# A nanobody against a Ruegeria Arm DNA-binding domain

The starting design is a nanobody that sits with CDR2 and CDR3 against its target, an Arm DNA-binding domain-containing protein from Ruegeria. All structures and binding effects here are a model's best guesses, not measurements.

Target: MFKLAKRAVEGLSIEAKEYLVWDRDMRGFGLRLYPSNKKTYPVQYRAGRRTRRITIGQHGVLTVEEARTQAKQPLGDVARVGPFR

Starting nanobody: QVQLQESGGGLVQAGGSLRLSCAASGGDFSKLFLAWFRQAPGKAREFAAGITPNGDVTDYEDSVKGRFTISRDNAKNTMYLQMNSLKPEDTAVYYCAAVPLGSGEIGSEEYYYDYWGKGTQVTVSS

Backbone model:
Amino acid sequence: MFKLAKRAVEGLSIEAKEYLVWDRDMRGFGLRLYPSNKKTYPVQYRAGRRTRRITIGQHGVLTVEEARTQAKQPLGDVARVGPFR
Amino acid sequence: QVQLQESGGGLVQAGGSLRLSCAASGGDFSKLFLAWFRQAPGKAREFAAGITPNGDVTDYEDSVKGRFTISRDNAKNTMYLQMNSLKPEDTAVYYCAAVPLGSGEIGSEEYYYDYWGKGTQVTVSS
Repeated sequence: MFKLAKRAVEGLSIEAKEYLVWDRDMRGFGLRLYPSNKKTYPVQYRAGRRTRRITIGQHGVLTVEEARTQAKQPLGDVARVGPFR
Repeated sequence: QVQLQESGGGLVQAGGSLRLSCAASGGDFSKLFLAWFRQAPGKAREFAAGITPNGDVTDYEDSVKGRFTISRDNAKNTMYLQMNSLKPEDTAVYYCAAVPLGSGEIGSEEYYYDYWGKGTQVTVSS
């Protein structure tokens, strides 16, 4: 859908319900937007047959580029995650 | 239910331009994430361009970046794709697609989109 860069992260609107936008370039990396104006960086990956999702951090504490860098190293041996390759 | 209808496809020579339109009815257009997908002969349908509900954020597949411009006019319930410097490899059926903001997850794969037009053919001759 969108390449998550500073403009996209700061330009996506807050809505009545939370929603999640997955990064076009790094599969399994996303941005979650809360009605409260909080924005967090989830990472989704497979662990065996299960899909796992963790939160790397919050936008404002991390920049999107810092979060992207951390997403490359989530929990040691995490493989890239999206619905499928 | 949102209904989408593409128009503006046709035959054009390489180097030429076309403007596609996607008219929407039903639902709240201003709350839709919108995208253009395209399907070349013998290929899977793939993301080409996307735009946020308010129009402030756009994105493009690398092969069309700089040549295609997505836009929307919420007053007319219409999305556009301005296609410039067309190449034979741009030949495809072009689809408009939509997903409401409240659907939970949004991405570049076609399964994230709830509503689809029937497509419009674009053919670029050399």

Numbering is sequential along each chain, not by an antibody scheme. In CDR2, Val57 rests on the target's Phe2, Ala8 and Gly11, while Asp59 forms a salt bridge with its Arg24. CDR3 makes backbone hydrogen bonds to the target strand at Leu20 and Trp22, and its Glu105 pairs with target Arg53. Each variant is built on, and compared with, the best design so far.

## CDR2 and CDR3 at the helix and strand

Q: Does Val57→Leu improve complementarity with the target?

A: Yes, predicted binding improves, and the mutation is kept. Leucine retains valine's contacts with target Phe2, Ala8 and Gly11 and adds Arg7 and Leu12. The longer nonpolar side chain probably covers this helical patch more fully.

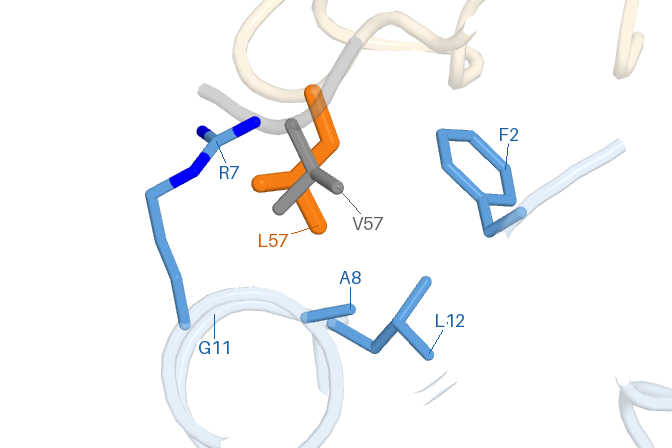
Val57→Leu beside target Phe2, Arg7, Ala8, Gly11 and Leu12, with the old side chain gray, the new one orange and the target blue. The close-ups each come from a single predicted structure, whose polar contacts are dashed; only those that persist from model to model count as bonds in the text.

Q: Can you tell whether Gly104→Leu with Tyr112→Phe damages the interface?

A: No, predicted binding holds, and the best design stays as it is. In CDR3, Leu104 keeps the backbone bond to target Leu20. Phe112 loses tyrosine's hydrogen bond to target Trp22 but still lies against it, suggesting that this bond is dispensable.

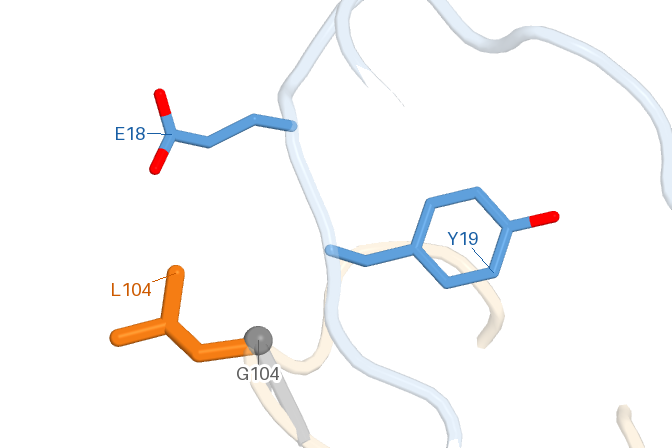
Gly104→Leu near target Glu18 and Tyr19.

Q: Can the Ile51→Phe variant out-bind the best design so far?

A: No, it is predicted to fall short and is dropped. Either side chain at this CDR2 position only grazes target Phe2. Framework Phe47, however, loses target Met1 and Arg24, so the larger ring may disturb its surroundings.

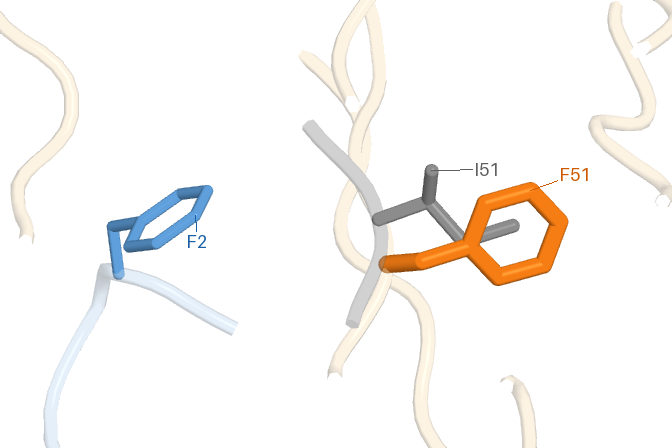
Ile51→Phe near target Phe2.

Q: Does Asp59→Tyr with Gly107→Tyr improve the fit?

A: No, predicted binding worsens sharply, and both are discarded. The model cannot place this binder reliably. Tyrosine cannot reproduce Asp59's salt bridge to target Arg24, and a ring at 107 may crowd target Met1 and Trp22, which glycine only brushes. Either change could be responsible.

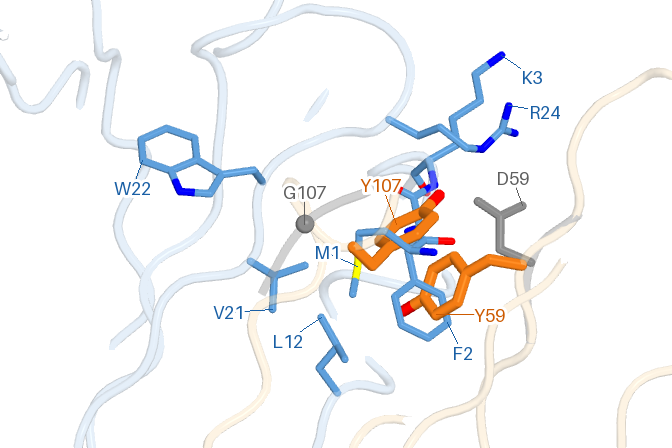
Asp59→Tyr and Gly107→Tyr laid onto the earlier pose, with target Met1, Phe2, Trp22 and Arg24 among the residues drawn.

## CDR3 around the target's Trp22

Q: Does Tyr112→Lys damage the interface?

A: Yes, binding likely suffers, so tyrosine stays. Lysine still touches target Trp22 but loses the hydrogen bond. Since the phenylalanine variant tolerates that loss, the missing flat ring is the likelier cause.

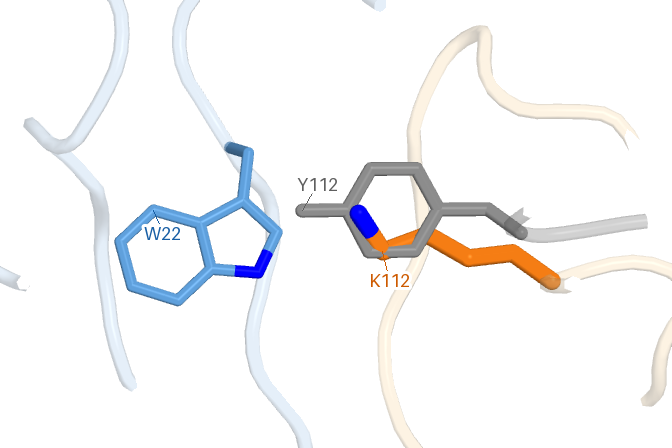
Tyr112→Lys beside target Trp22.

Q: Can the Gly107→Ala variant out-bind the best design so far?

A: No, it falls far short in the prediction and is dropped. Adding just a methyl group near target Met1 and Trp22 leaves no dependable binding arrangement. The loop may need glycine's small size or unusual backbone angles, which could also explain the Tyr107 variant.

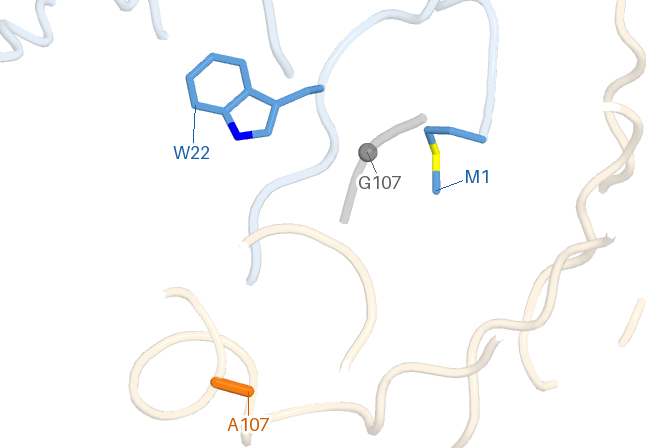
Gly107→Ala laid onto the earlier pose, near target Met1 and Trp22.

Q: Does Tyr112→Asp improve complementarity?

A: No, computed binding worsens, and the mutation is not kept. Tyrosine lies against target Trp22 and hydrogen-bonds to it, whereas aspartate makes no lasting contact with the target. A short, charged side chain seems poorly suited to covering an indole ring.

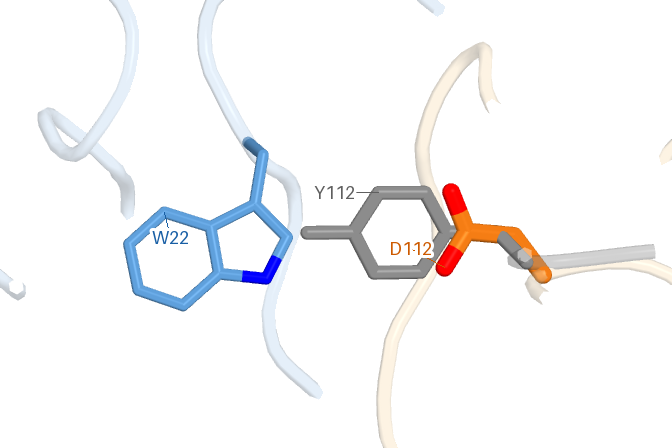
Tyr112→Asp near target Trp22.

Q: Would you expect Tyr112→Met to damage the interface?

A: Yes, binding likely suffers, and tyrosine again stays. Methionine touches target Trp22 without the hydrogen bond, while framework Phe47 and Tyr60 lose target Arg24. Together, the variants at 112 suggest that being nonpolar is not enough and an aromatic ring is preferred.

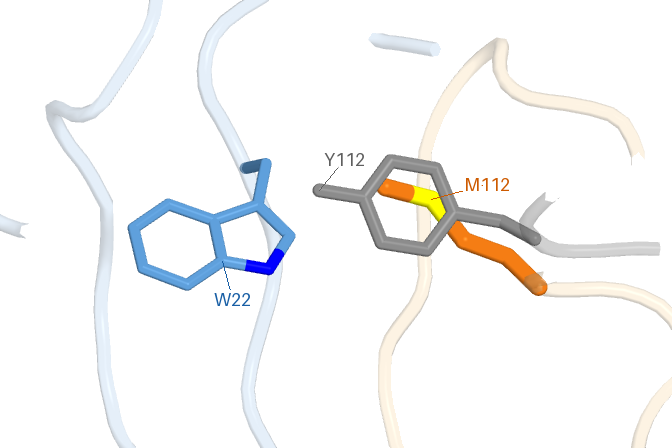
Tyr112→Met beside target Trp22.

## Around the target's N-terminus and helix

Q: Can the variant with Phe33→Val and Tyr113→Phe out-bind the best design so far?

A: Yes, it is predicted to, and both mutations are carried forward. In CDR1, Phe33 contacts target Met1, Phe2 and Tyr19, while valine keeps only Met1. In CDR3, Phe113 settles against that methionine, which tyrosine only skims. Less bulk may let the target's N-terminus sit better, though neither mutation can be credited alone.

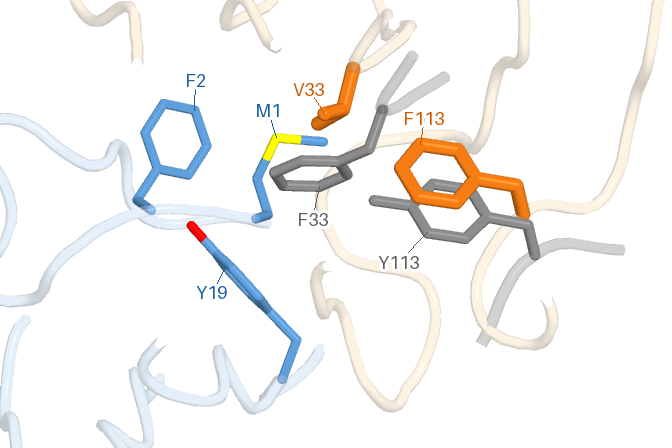
Phe33→Val and Tyr113→Phe with target Met1, Phe2 and Tyr19.

Q: Does Thr52→Met with Gly104→Ile improve the fit?

A: No, predicted binding is much worse, and the pair is dropped. In CDR2, Met52 keeps threonine's contact with target Phe2 and adds Leu12, while Ile104 retains the backbone bond to target Leu20. These contacts do not explain the decline.

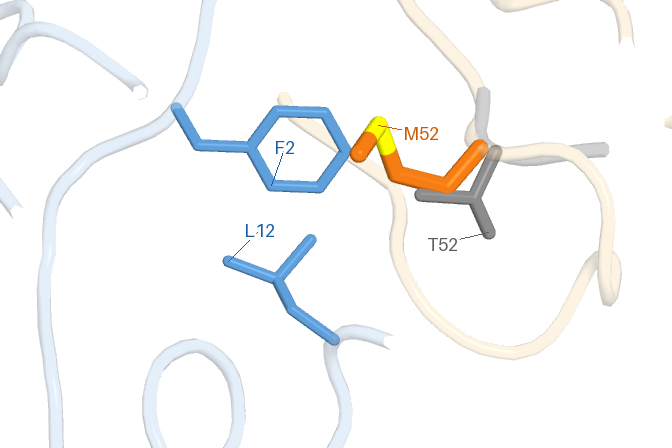
Thr52→Met beside target Phe2 and Leu12.

Q: Can you tell whether Leu57→Asn harms the interface?

A: Yes, binding likely suffers, so leucine stays. Asparagine touches target Met1 and Ala8 but gives up Arg7, Gly11 and Leu12. A shorter, polar side chain seems a poor match for this largely nonpolar patch.

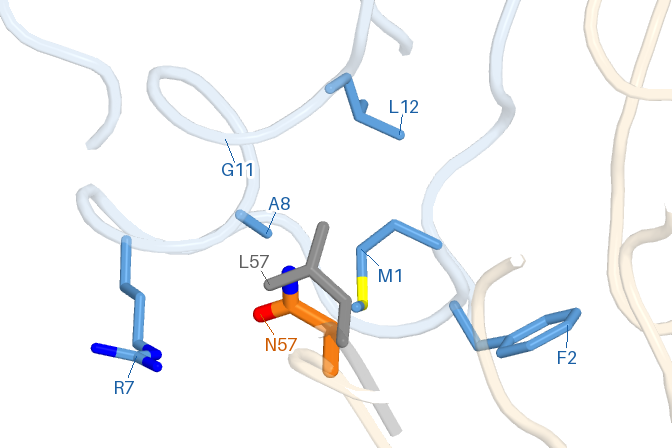
Leu57→Asn with target Met1, Phe2, Arg7, Ala8, Gly11 and Leu12.

## The strand edge and neighboring loops

Q: Can the variant with Glu105→Asp and Ile106→Thr out-bind the best design so far?

A: No, it is predicted to fall short and is set aside. Asp105 still hydrogen-bonds to target Trp22 but loses the salt bridge to Arg53, probably for lack of reach. Thr106 keeps isoleucine's contacts, though Gly104 loses its backbone bond to target Leu20. Either mutation may contribute.

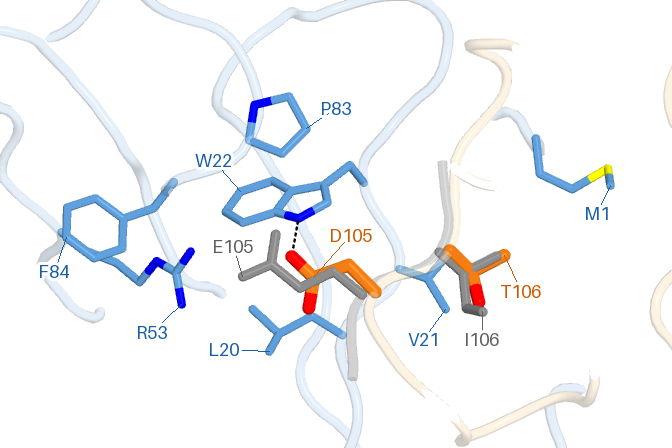
Glu105→Asp and Ile106→Thr, with target Leu20, Val21, Trp22 and Arg53 among the residues drawn.

Q: Does Thr52→Ser with Tyr111→Lys improve complementarity?

A: Yes, predicted binding improves, and both are carried forward. Ser52 touches target Met1 where threonine touches Phe2. Position 111, in CDR3, has no stable target contact with either residue. The contacts offer no clear reason for the gain, which belongs to the pair.

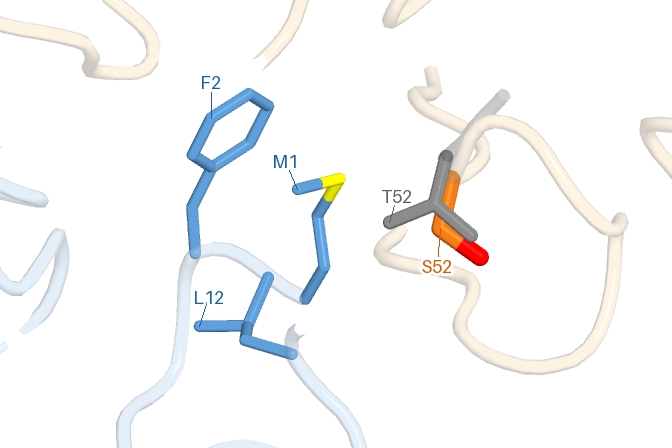
Thr52→Ser with target Met1, Phe2 and Leu12.

Q: Does Ile106→Thr by itself damage the interface?

A: Yes, binding likely suffers, and isoleucine stays. The backbone bonds to target Leu20 and Trp22 survive, but contact with Tyr19 and Val21 disappears. Threonine is smaller and more polar, so it probably covers the strand less well.

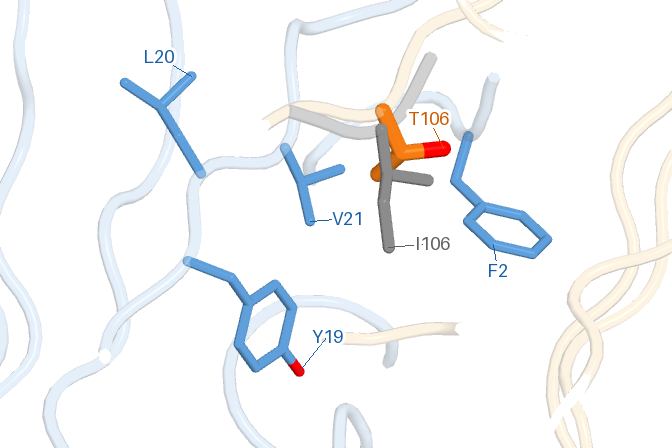
Ile106→Thr with target Phe2, Tyr19, Leu20 and Val21.

Q: Can the variant with Glu105→Trp and Ile106→Tyr out-bind the best design so far?

A: No, it is predicted to fall far short and is discarded. The model finds no convincing placement. Tryptophan removes the charge that pairs with target Arg53, and the bulky rings may obstruct backbone pairing with its Leu20 and Trp22.

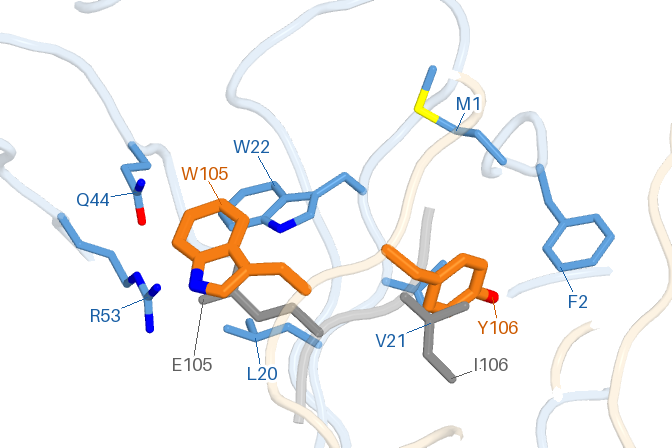
Glu105→Trp and Ile106→Tyr, with target Leu20, Val21, Trp22 and Arg53 among the residues drawn.

## CDR2 and CDR3 across the site

Q: Does Asp59→Lys improve the fit?

A: No, predicted binding worsens greatly, so aspartate stays. Asp59 touches target Phe2 and forms a salt bridge with Arg24, whereas the lysine variant cannot be docked with any certainty. Replacing attraction with like-charge repulsion is the probable cause.

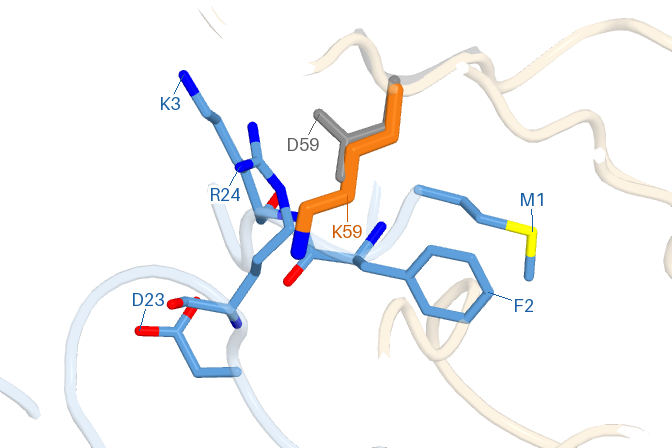
Asp59→Lys laid onto the earlier pose, near target Met1, Phe2, Lys3, Asp23 and Arg24.

Q: Would you expect Asp56→Ser with Gly104→Asn to damage the interface?

A: No, binding likely holds, and the best design is unchanged. In CDR2, Ser56 loses aspartate's backbone hydrogen bond to target Arg7, apparently at little cost. Asn104 keeps the bond to target Leu20, which needs only its backbone.

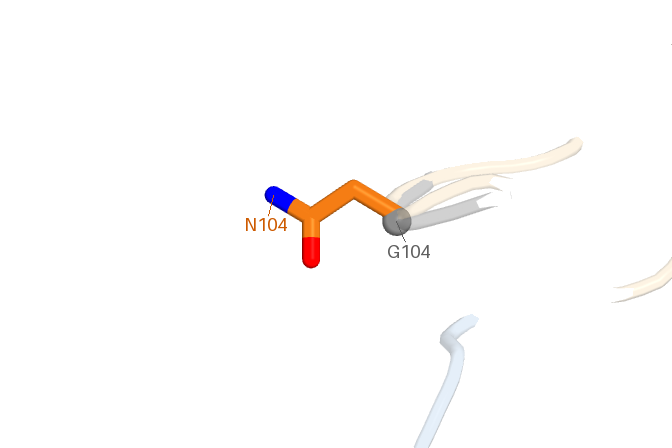
Gly104→Asn, with no target residue close enough to be drawn.

Q: Can the variant with Leu57→Tyr and Gly102→Arg out-bind the best design so far?

A: No, it is predicted to fall far short and is dropped. Tyr57 gains target Phe2 and a hydrogen bond to the Lys3 backbone but leaves Met1, Arg7, Gly11 and Leu12. In CDR3, Arg102 loses glycine's faint contact with target Glu15, Glu18 and Tyr19. The ring may fit the helix poorly, but its effect is not isolated.

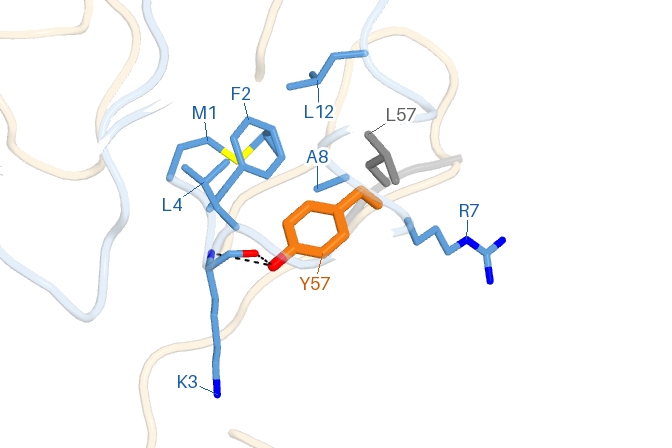
Leu57→Tyr, with target Phe2, Lys3, Arg7, Ala8 and Leu12 among the residues drawn.

Q: Does Leu101→Ile improve complementarity?

A: No, predicted binding is about the same, so leucine stays. Both isomers rest against target Glu15 and Tyr19, suggesting that this CDR3 position accepts either branching pattern.

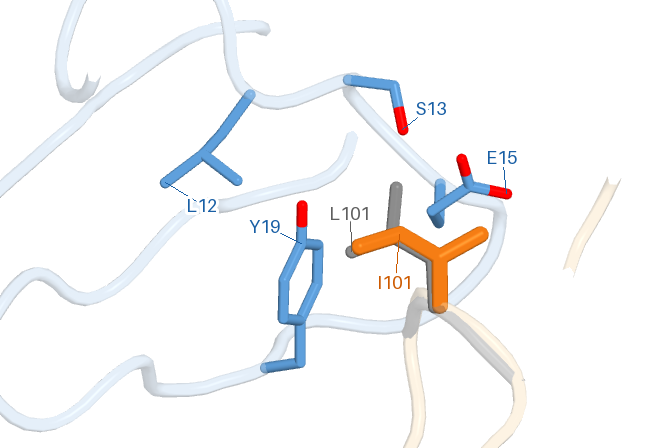
Leu101→Ile with target Leu12, Ser13, Glu15 and Tyr19.

## What this target wants from a binder

The best design overall carries Phe33→Val, Thr52→Ser, Val57→Leu, Tyr111→Lys and Tyr113→Phe. It is predicted to bind far better than the start, with a confidently modelled interface.

Final nanobody: QVQLQESGGGLVQAGGSLRLSCAASGGDFSKLVLAWFRQAPGKAREFAAGISPNGDLTDYEDSVKGRFTISRDNAKNTMYLQMNSLKPEDTAVYYCAAVPLGSGEIGSEEKYFDYWGKGTQVTVSS

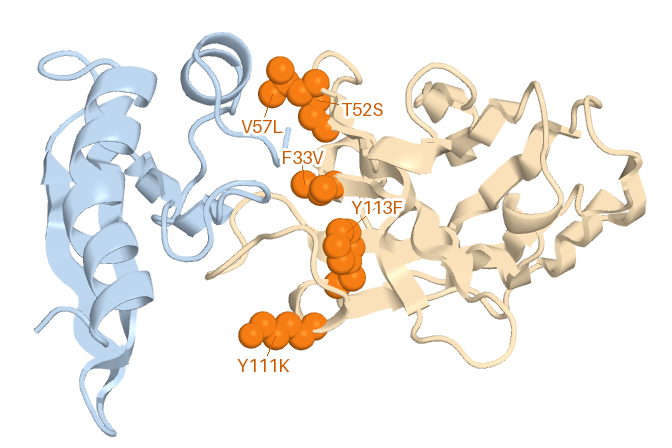
The whole final complex, with the target pale blue, the binder pale orange and the side chains that differ from the start as orange spheres.

The predictions favor leucine at binder position 57 against the target's helix, isoleucine at 106 along its strand, and an aromatic ring at 112 against its Trp22. They favor acidic partners for the target's arginines: Asp59 for Arg24 and, less certainly, Glu105 for Arg53. Gly107 appears to need to remain glycine. Smaller residues at 33 and 52 suit the target's N-terminus, though each is tested only with a second mutation. Position 101 accepts leucine or isoleucine, and 104 tolerates leucine or asparagine in the pairs tried.

The predictions argue against a positive charge at 59, small polar replacements at 57 or 106, nonaromatic residues at 112, and added bulk at 51 or 107. Large rings at 57, 105 and 106 also fare poorly, although only paired mutations test them.